The target is a ferrous iron transporter FeoA-like domain-containing protein from Rhodospirillaceae.

Target sequence: MTHLSPQTSQGQTAPVTVRALPLGEAREGDVVRVITFRGGGRAVEELLAAGLTPGRVCSVAGMGPGGAVLVDFEGRRLAIGGNVARDIWVRLVGA

Starting nanobody, numbered sequentially: QVQLQESGGGLVQAGGSLRLSCAASGRTERIPNMGWFRQAPGKEREFVAAIIVRTGGPNYADSVKGRFTISRDNAKNTVYLQMNSLKPEDTAVYYCAAFVWIPLGYVDIYWGQGTQVTVSS

Predicted structure:
């Protein structure tokens, strides 16, 4: 969460600008932080309930058929379909 | 630039309710995703709820689901968080956030100044 916190030096709240990409464009072995979601629906609701929320750090454990992505976080492993993975916007940790 | 102003925080007893508001001003026509985060003393800022303009669906952290309701009035560029059945662990500064996609793979994250919510037993 601290990487999303605002920083201002001019008395006005400036945005925090981050370089982000769709989760489906990440590579196996990447460590990413969830920034936001571009779409909604039941699949996103289930991911949020499972703890894949904005600010969460996870690792990409693998890529599957149809652009599916396998992610690890907090001792859990979730499979995310390719159509949903393109709506999850993340930044690379350490980049 | 987008400016966000939270209001509606305060002191309330456990089991009570509060309604937070977040008014957006400036270049508000390009804000597809707005939401709420909270930060308790000594803890990291955590996600609470978000609403995505394009799809309209509300989304919640598991800890608040069923108790909090997020809504958006696009005509007023305002997002609301109705907080019911409040617990002492909901005590935090609540921050509004807006996410704006920028060309070439960037996202701007705008934050409000925060509004204090204190839930006493």
């Amino acid at each position: 969460m601290t990487h999303l916190s605002p920083q201002t030096s001019q008395g006005q709240t400036a945005p925090v600008t981050v370089r982000a990409l769709p989760l489906g464009e990440a590579r196996e072995g990447d460590v990413v932080r969830v920034i936001t979601f571009r779409g909604g629906g039941r699949a996103v609701e289930e991911l949020l309930a499972a703890g894949l929320t904005p600010g969460r750090v996870c690792s990409v454990a693998g890529m599957g058929p149809g652009g599916a992505v396998l992610v690890d976080f907090e001792g859990r492993r979730l499979a995310i379909g390719g159509n949903v993975a393109r709506d999850i916007w993340v930044r690379l940790v350490g980049a | 630039q987008v400016q966000l102003q939270e209001s509606g925080g305060g002191l309330v007893q456990a089991g009570g309710s509060l309604r937070l508001s977040c008014a957006a001003s400036g270049r508000t026509e390009r804000i597809p995703n707005m939401g709420w985060f909270r930060q308790a003393p000594g803890k990291e800022r955590e996600f609470v709820a978000a609403i995505i303009v394009r799809t309209g669906g509300p989304n919640y952290a598991d800890s608040v689901k069923g108790r909090f309701t997020i809504s958006r009035d696009n005509a007023k560029n305002t997002v609301y968080l109705q907080m019911n059945s409040l617990k002492p662990e909901d005590t935090a500064v609540y921050y509004c956030a807006a996410f704006v996609w920028i060309p070439l793979g960037y996202v701007d994250i705008y934050w409000g100044q925060g509004t204090q919510v204190t839930v006493s037993s």

Nothing here is measured in a lab: the structures are computed, and each effect is judged from the predicted interface.

The first variant combines N33P in the binder's CDR1 with Y106T, I109V and Y110E in CDR3, and comes out far behind in the prediction. In the parent sequence, Asn33 hydrogen-bonds to target Thr36 and the backbone of target Phe37, while Tyr106, Ile109 and Tyr110 line the target from Pro15 to Arg19. The variant cannot be placed reliably on the target, and no single mutation can be blamed.

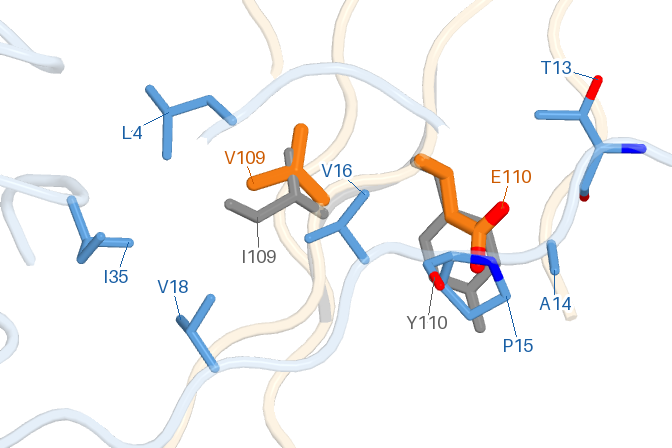
I109V and Y110E overlaid on the parent's pose near target Pro15, Val16 and Val18, with old side chains gray, new ones orange and target residues blue. In every panel, a dashed line is a polar contact in that particular model; a bond that most other predictions lack is treated as absent in the text.

Y110R alone, again on the starting sequence, is predicted to impair binding severely. Binder Tyr110 rests against target Pro15, and with arginine there the model finds no dependable binding position. Aromatic rings pack well on proline, and a flexible, charged side chain is probably a poor substitute.

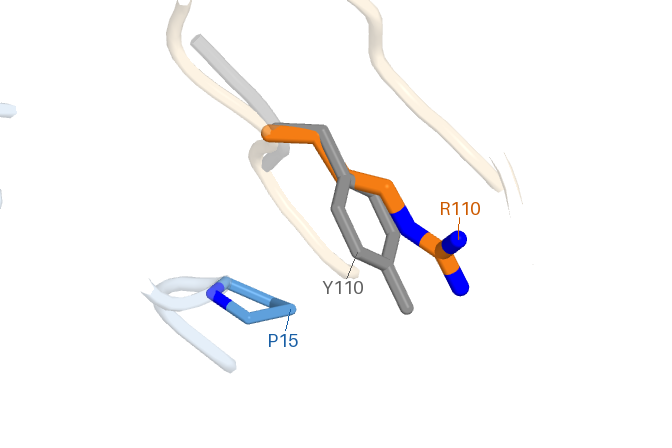
Y110R beside target Pro15.

With V107T in CDR3, the design falls far behind in the prediction. Binder Val107 touches target Ile35 and makes a backbone hydrogen bond with target Val18. Threonine keeps that bond but trades the Ile35 contact for a hydrogen bond to target Arg38, and binder Trp101 loses touch with target Thr36 and Phe37. Since valine and threonine are similar in shape, this suggests that the site prefers a nonpolar side chain.

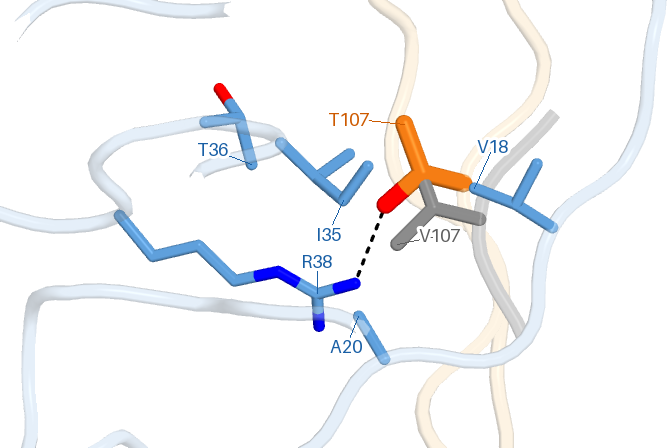
V107T among target Val18, Ile35 and Arg38.

Together, N33S, W101Y, L104W and Y110V are predicted to impair binding greatly. They replace the binder's hydrogen-bonding Asn33, the tryptophan lying across target Thr36, Phe37, Arg38 and Trp89, a leucine whose backbone bonds to target Arg19, and the ring on target Pro15. Losing Tyr110 may again contribute, but there is no trustworthy structure to inspect. The starting sequence remains the parent.

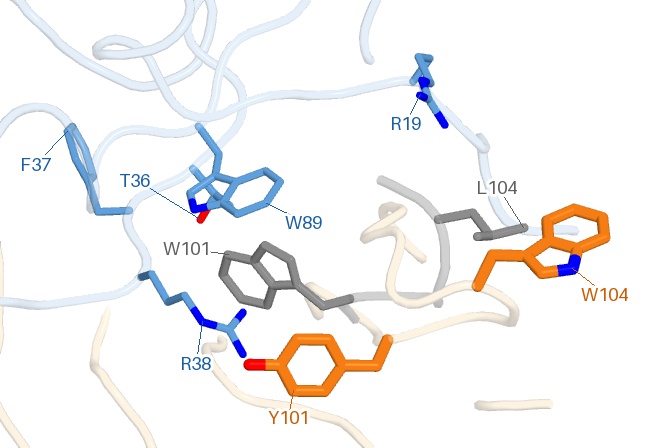
W101Y and L104W overlaid on the parent's pose near target Arg19, Arg38 and Trp89.

F99L, near the start of CDR3, comes out ahead in the prediction and enters the parent sequence. Phenylalanine touches both Ile35 and Thr36 on a target strand, whereas leucine reaches only Thr36. Binder Asn33 and Trp101 also lose their contacts with target Phe37, so the contacts do not explain the gain.

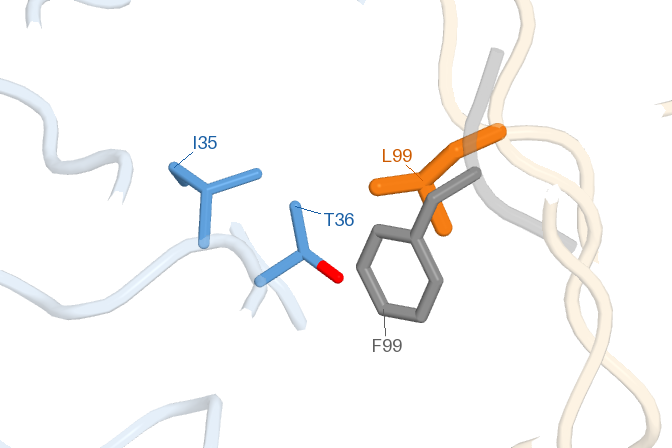
F99L next to target Ile35 and Thr36.

The CDR1 mutation P32D is predicted to improve binding and is carried forward. Proline has no consistent contact with the target, while aspartate forms a salt bridge with Arg38 in a target loop. This pairing of opposite charges is the likeliest source of the gain. Elsewhere, binder Asn33 regains its bond to the backbone of target Phe37, and framework Lys65 pairs with target Glu45.

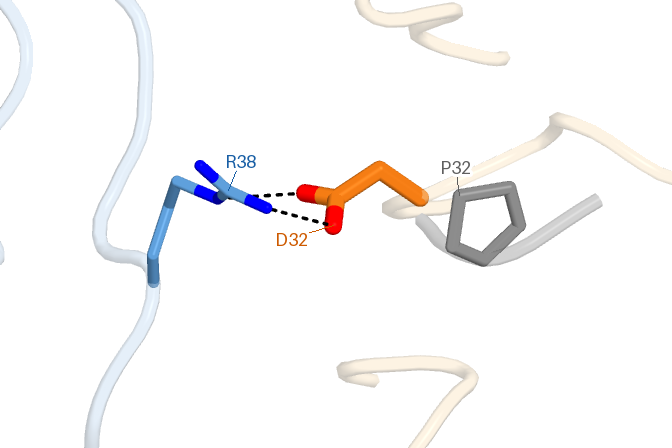
P32D beside target Arg38.

A variant carrying D32E, N59R, L104I and D108V comes out behind in the prediction. Binder Glu32 preserves the salt bridge, and Arg59 in CDR2 adds contacts with target Phe37 and Val44. However, Val108 cannot make aspartate's hydrogen bond to target Thr17, position 104 loses its backbone bond to target Arg19, and binder Ile52 comes away from target Arg38 and Gly39. These losses may outweigh the additions, though the four effects cannot be separated.

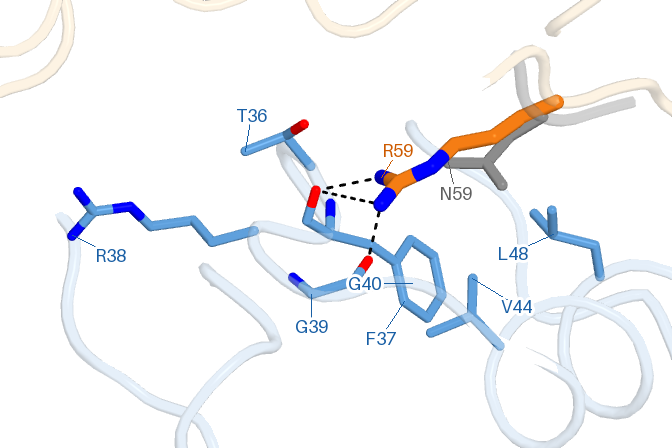
N59R with target Phe37, Gly39, Val44 and Leu48.

G57S in CDR2 leaves predicted binding essentially unchanged and is not kept. Neither glycine nor serine makes a lasting contact with the target, which fits a position that contributes little to the interface.

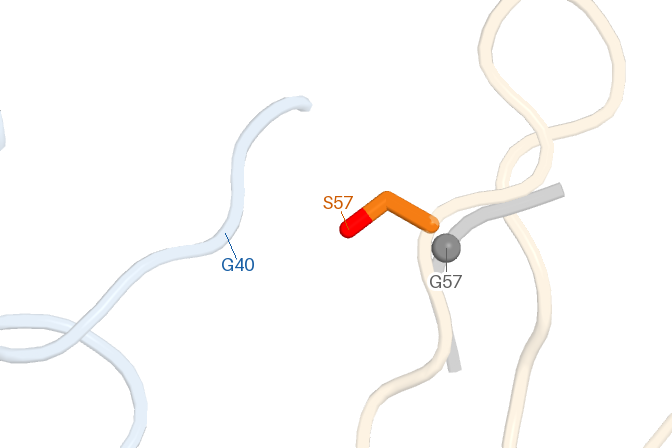
G57S near target Gly40.

The combination of V53I, W101F, V107I and D108N comes out ahead in the prediction and becomes the parent sequence. Binder Ile107 keeps the backbone bond to target Val18 and gains packing against target Ala20, Ile35 and Trp89. Phe101 retains tryptophan's contacts with target Arg38 and Trp89 and adds Thr36. Asn108 bonds to target Thr17 as aspartate does, and Ile53 stays off the interface. Better filling of the nonpolar patch around position 107 is a plausible explanation, but this variant does not isolate it.

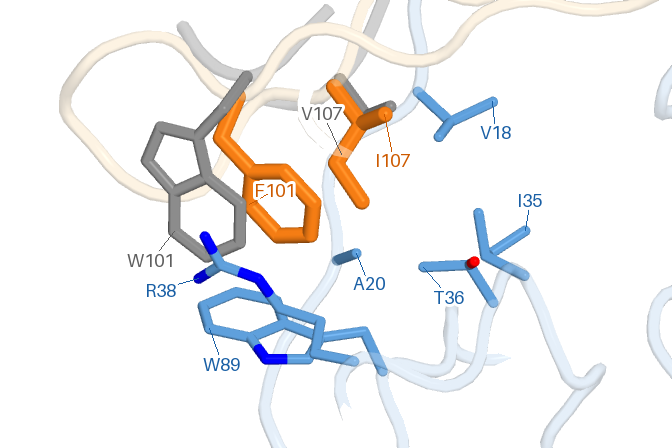
V107I and W101F among target Ala20, Ile35, Arg38 and Trp89.

L99F, F101W, Y106M and I107Q together put the design far behind in the prediction. The restored Phe99 and Trp101 still cover the target residues that their predecessors touch, and Met106 lies against target Val18 and Arg19. Gln107 holds the backbone bond but loses all packing on target Ala20, Ile35 and Trp89. Its polar amide is the main suspect, in line with V107T, although the other mutations may share the cost.

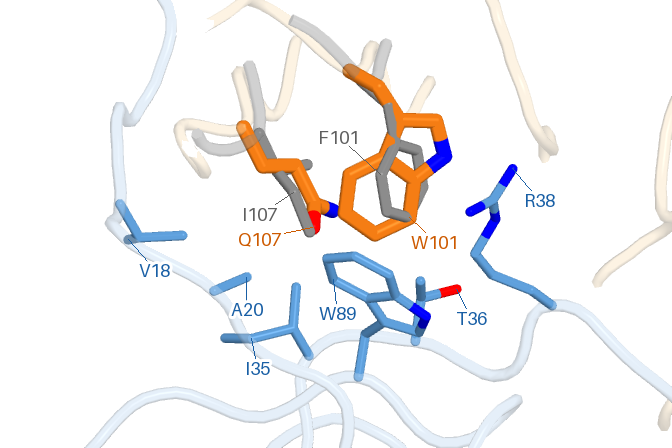
I107Q and F101W with target Ala20, Ile35, Arg38 and Trp89.

L99Y comes out about level in the prediction, so leucine stays. Tyrosine keeps the contact with target Thr36 and both touches target Ile35 and hydrogen-bonds to its backbone. The extra contacts bring no evident benefit. Because a large ring is tolerated, the earlier gain from F99L is also hard to attribute to size alone.

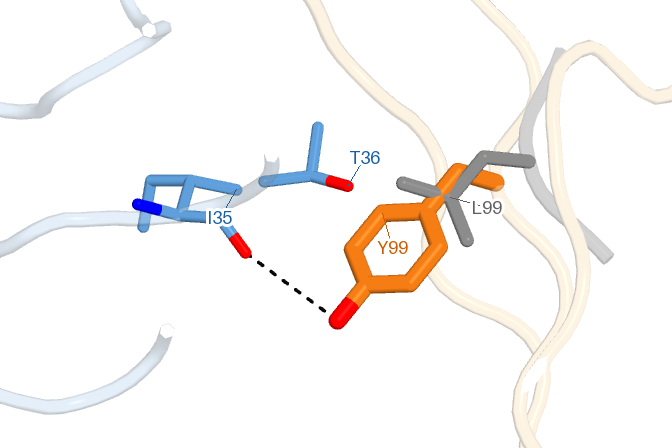
L99Y next to target Ile35 and Thr36.

Predicted binding is much the same with I109L, which is not adopted. The side chain shifts its contact from target Val18 to target Leu4, while the backbone bond to target Val16 persists. Either nonpolar isomer seems able to support this pairing with the target strand.

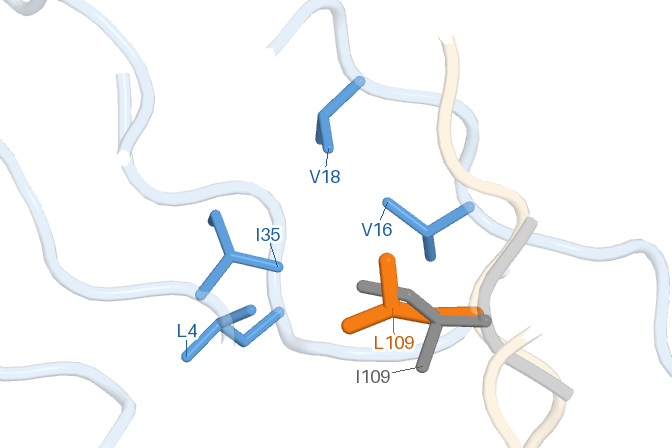
I109L among target Leu4, Val16 and Val18.

N33I has no appreciable predicted effect, and the parent sequence keeps asparagine. Isoleucine gives up the hydrogen bond to target Thr36 and instead leans on target Thr36 and Arg38. That bond therefore appears replaceable, perhaps because the packing compensates.

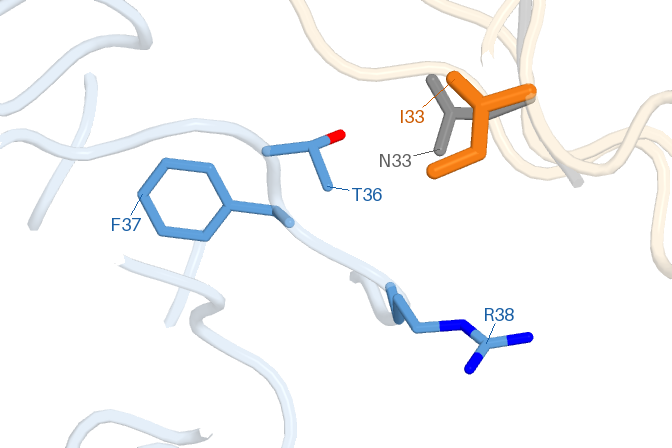
N33I beside target Thr36, Phe37 and Arg38.

Combining L99M, Y106F, I107V and Y110D is predicted to impair binding. Binder Met99 and Phe106 maintain the existing contacts. The shorter Val107 still reaches target Ile35 but no longer Ala20 or Trp89, Asp110 only grazes target Pro15, and binder Ile109 loses target Val18. Thinner nonpolar packing along CDR3 probably accounts for the decline, with the share of each mutation unknown.

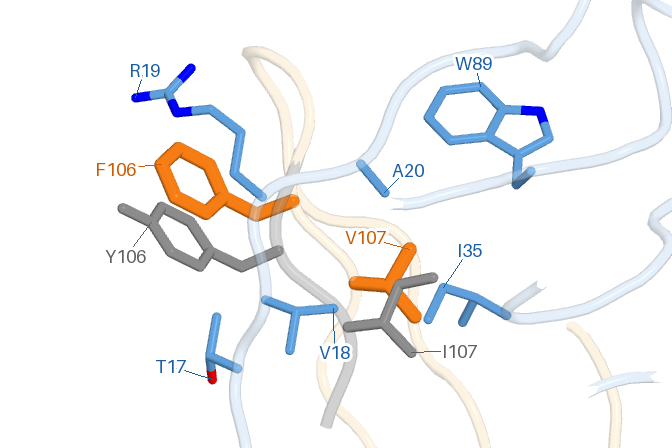
I107V and Y106F near target Thr17, Arg19, Ala20, Ile35 and Trp89.

N59G comes out behind the parent sequence in the prediction. Binder Asn59 hydrogen-bonds to the backbone of target Gly39 and sits against Leu48 on a target helix. Glycine loses the bond and most of that packing. The salt bridge from binder Lys65 to target Glu45 and the contact from binder Ile107 to target Trp89 also disappear, suggesting that asparagine helps seat the binder as a whole.

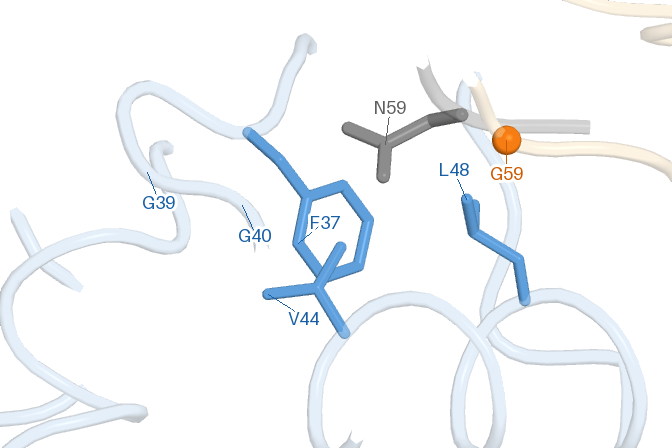
N59G with target Gly39 and Leu48.

On its own, Y106M is predicted to leave binding about where it is, and tyrosine is retained. Methionine lies against target Thr17 and Arg19 just as tyrosine does, so the ring seems dispensable. This also makes Y106M an unlikely cause of the large drop in the variant containing I107Q.

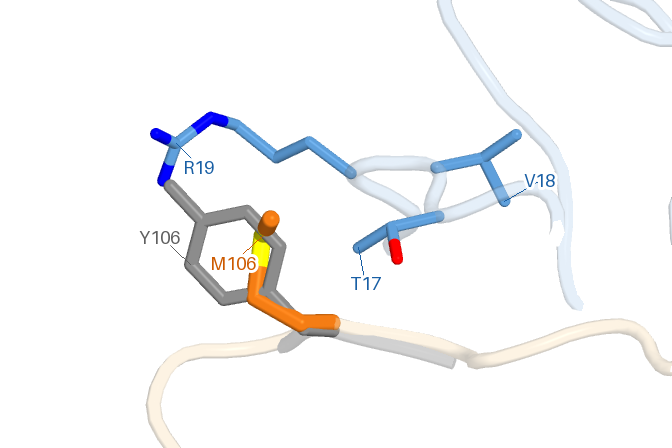
Y106M along target Thr17, Val18 and Arg19.

The best design carries P32D, V53I, F99L, W101F, V107I and D108N. It comes out far ahead of the starting nanobody in the prediction, with a confidently modelled interface.

Final sequence: QVQLQESGGGLVQAGGSLRLSCAASGRTERIDNMGWFRQAPGKEREFVAAIIIRTGGPNYADSVKGRFTISRDNAKNTVYLQMNSLKPEDTAVYYCAALVFIPLGYINIYWGQGTQVTVSS

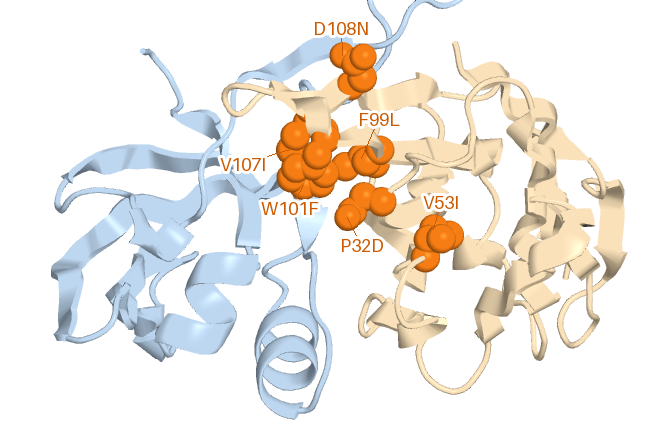
The whole final complex, with the target pale blue, the binder pale orange and side chains that differ from the start as orange spheres.

Against this target, the predictions favor a CDR3 that runs alongside the target strand, with binder Gly105, Ile107 and Ile109 making backbone hydrogen bonds to target Ala20, Val18 and Val16. They favor a nonpolar side chain at binder position 107, where isoleucine reaches target Ala20, Ile35 and Trp89, and tyrosine at 110 against target Pro15. The best design also has an aromatic ring at 101 against target Arg38 and Trp89, and a hydrogen-bonding partner for target Thr17 at 108, though neither is tested alone. Outside CDR3, the preference is for an acidic residue at 32 facing target Arg38 and asparagine at 59 bridging target Gly39 and Leu48.

Leucine at binder position 99 is predicted to do better than phenylalanine and about as well as tyrosine, and positions 33, 57, 106 and 109 tolerate the single mutations tried. The changes to avoid, by these predictions, are a polar side chain at 107, a charged residue in place of Tyr110, and removal of the side chain at 59.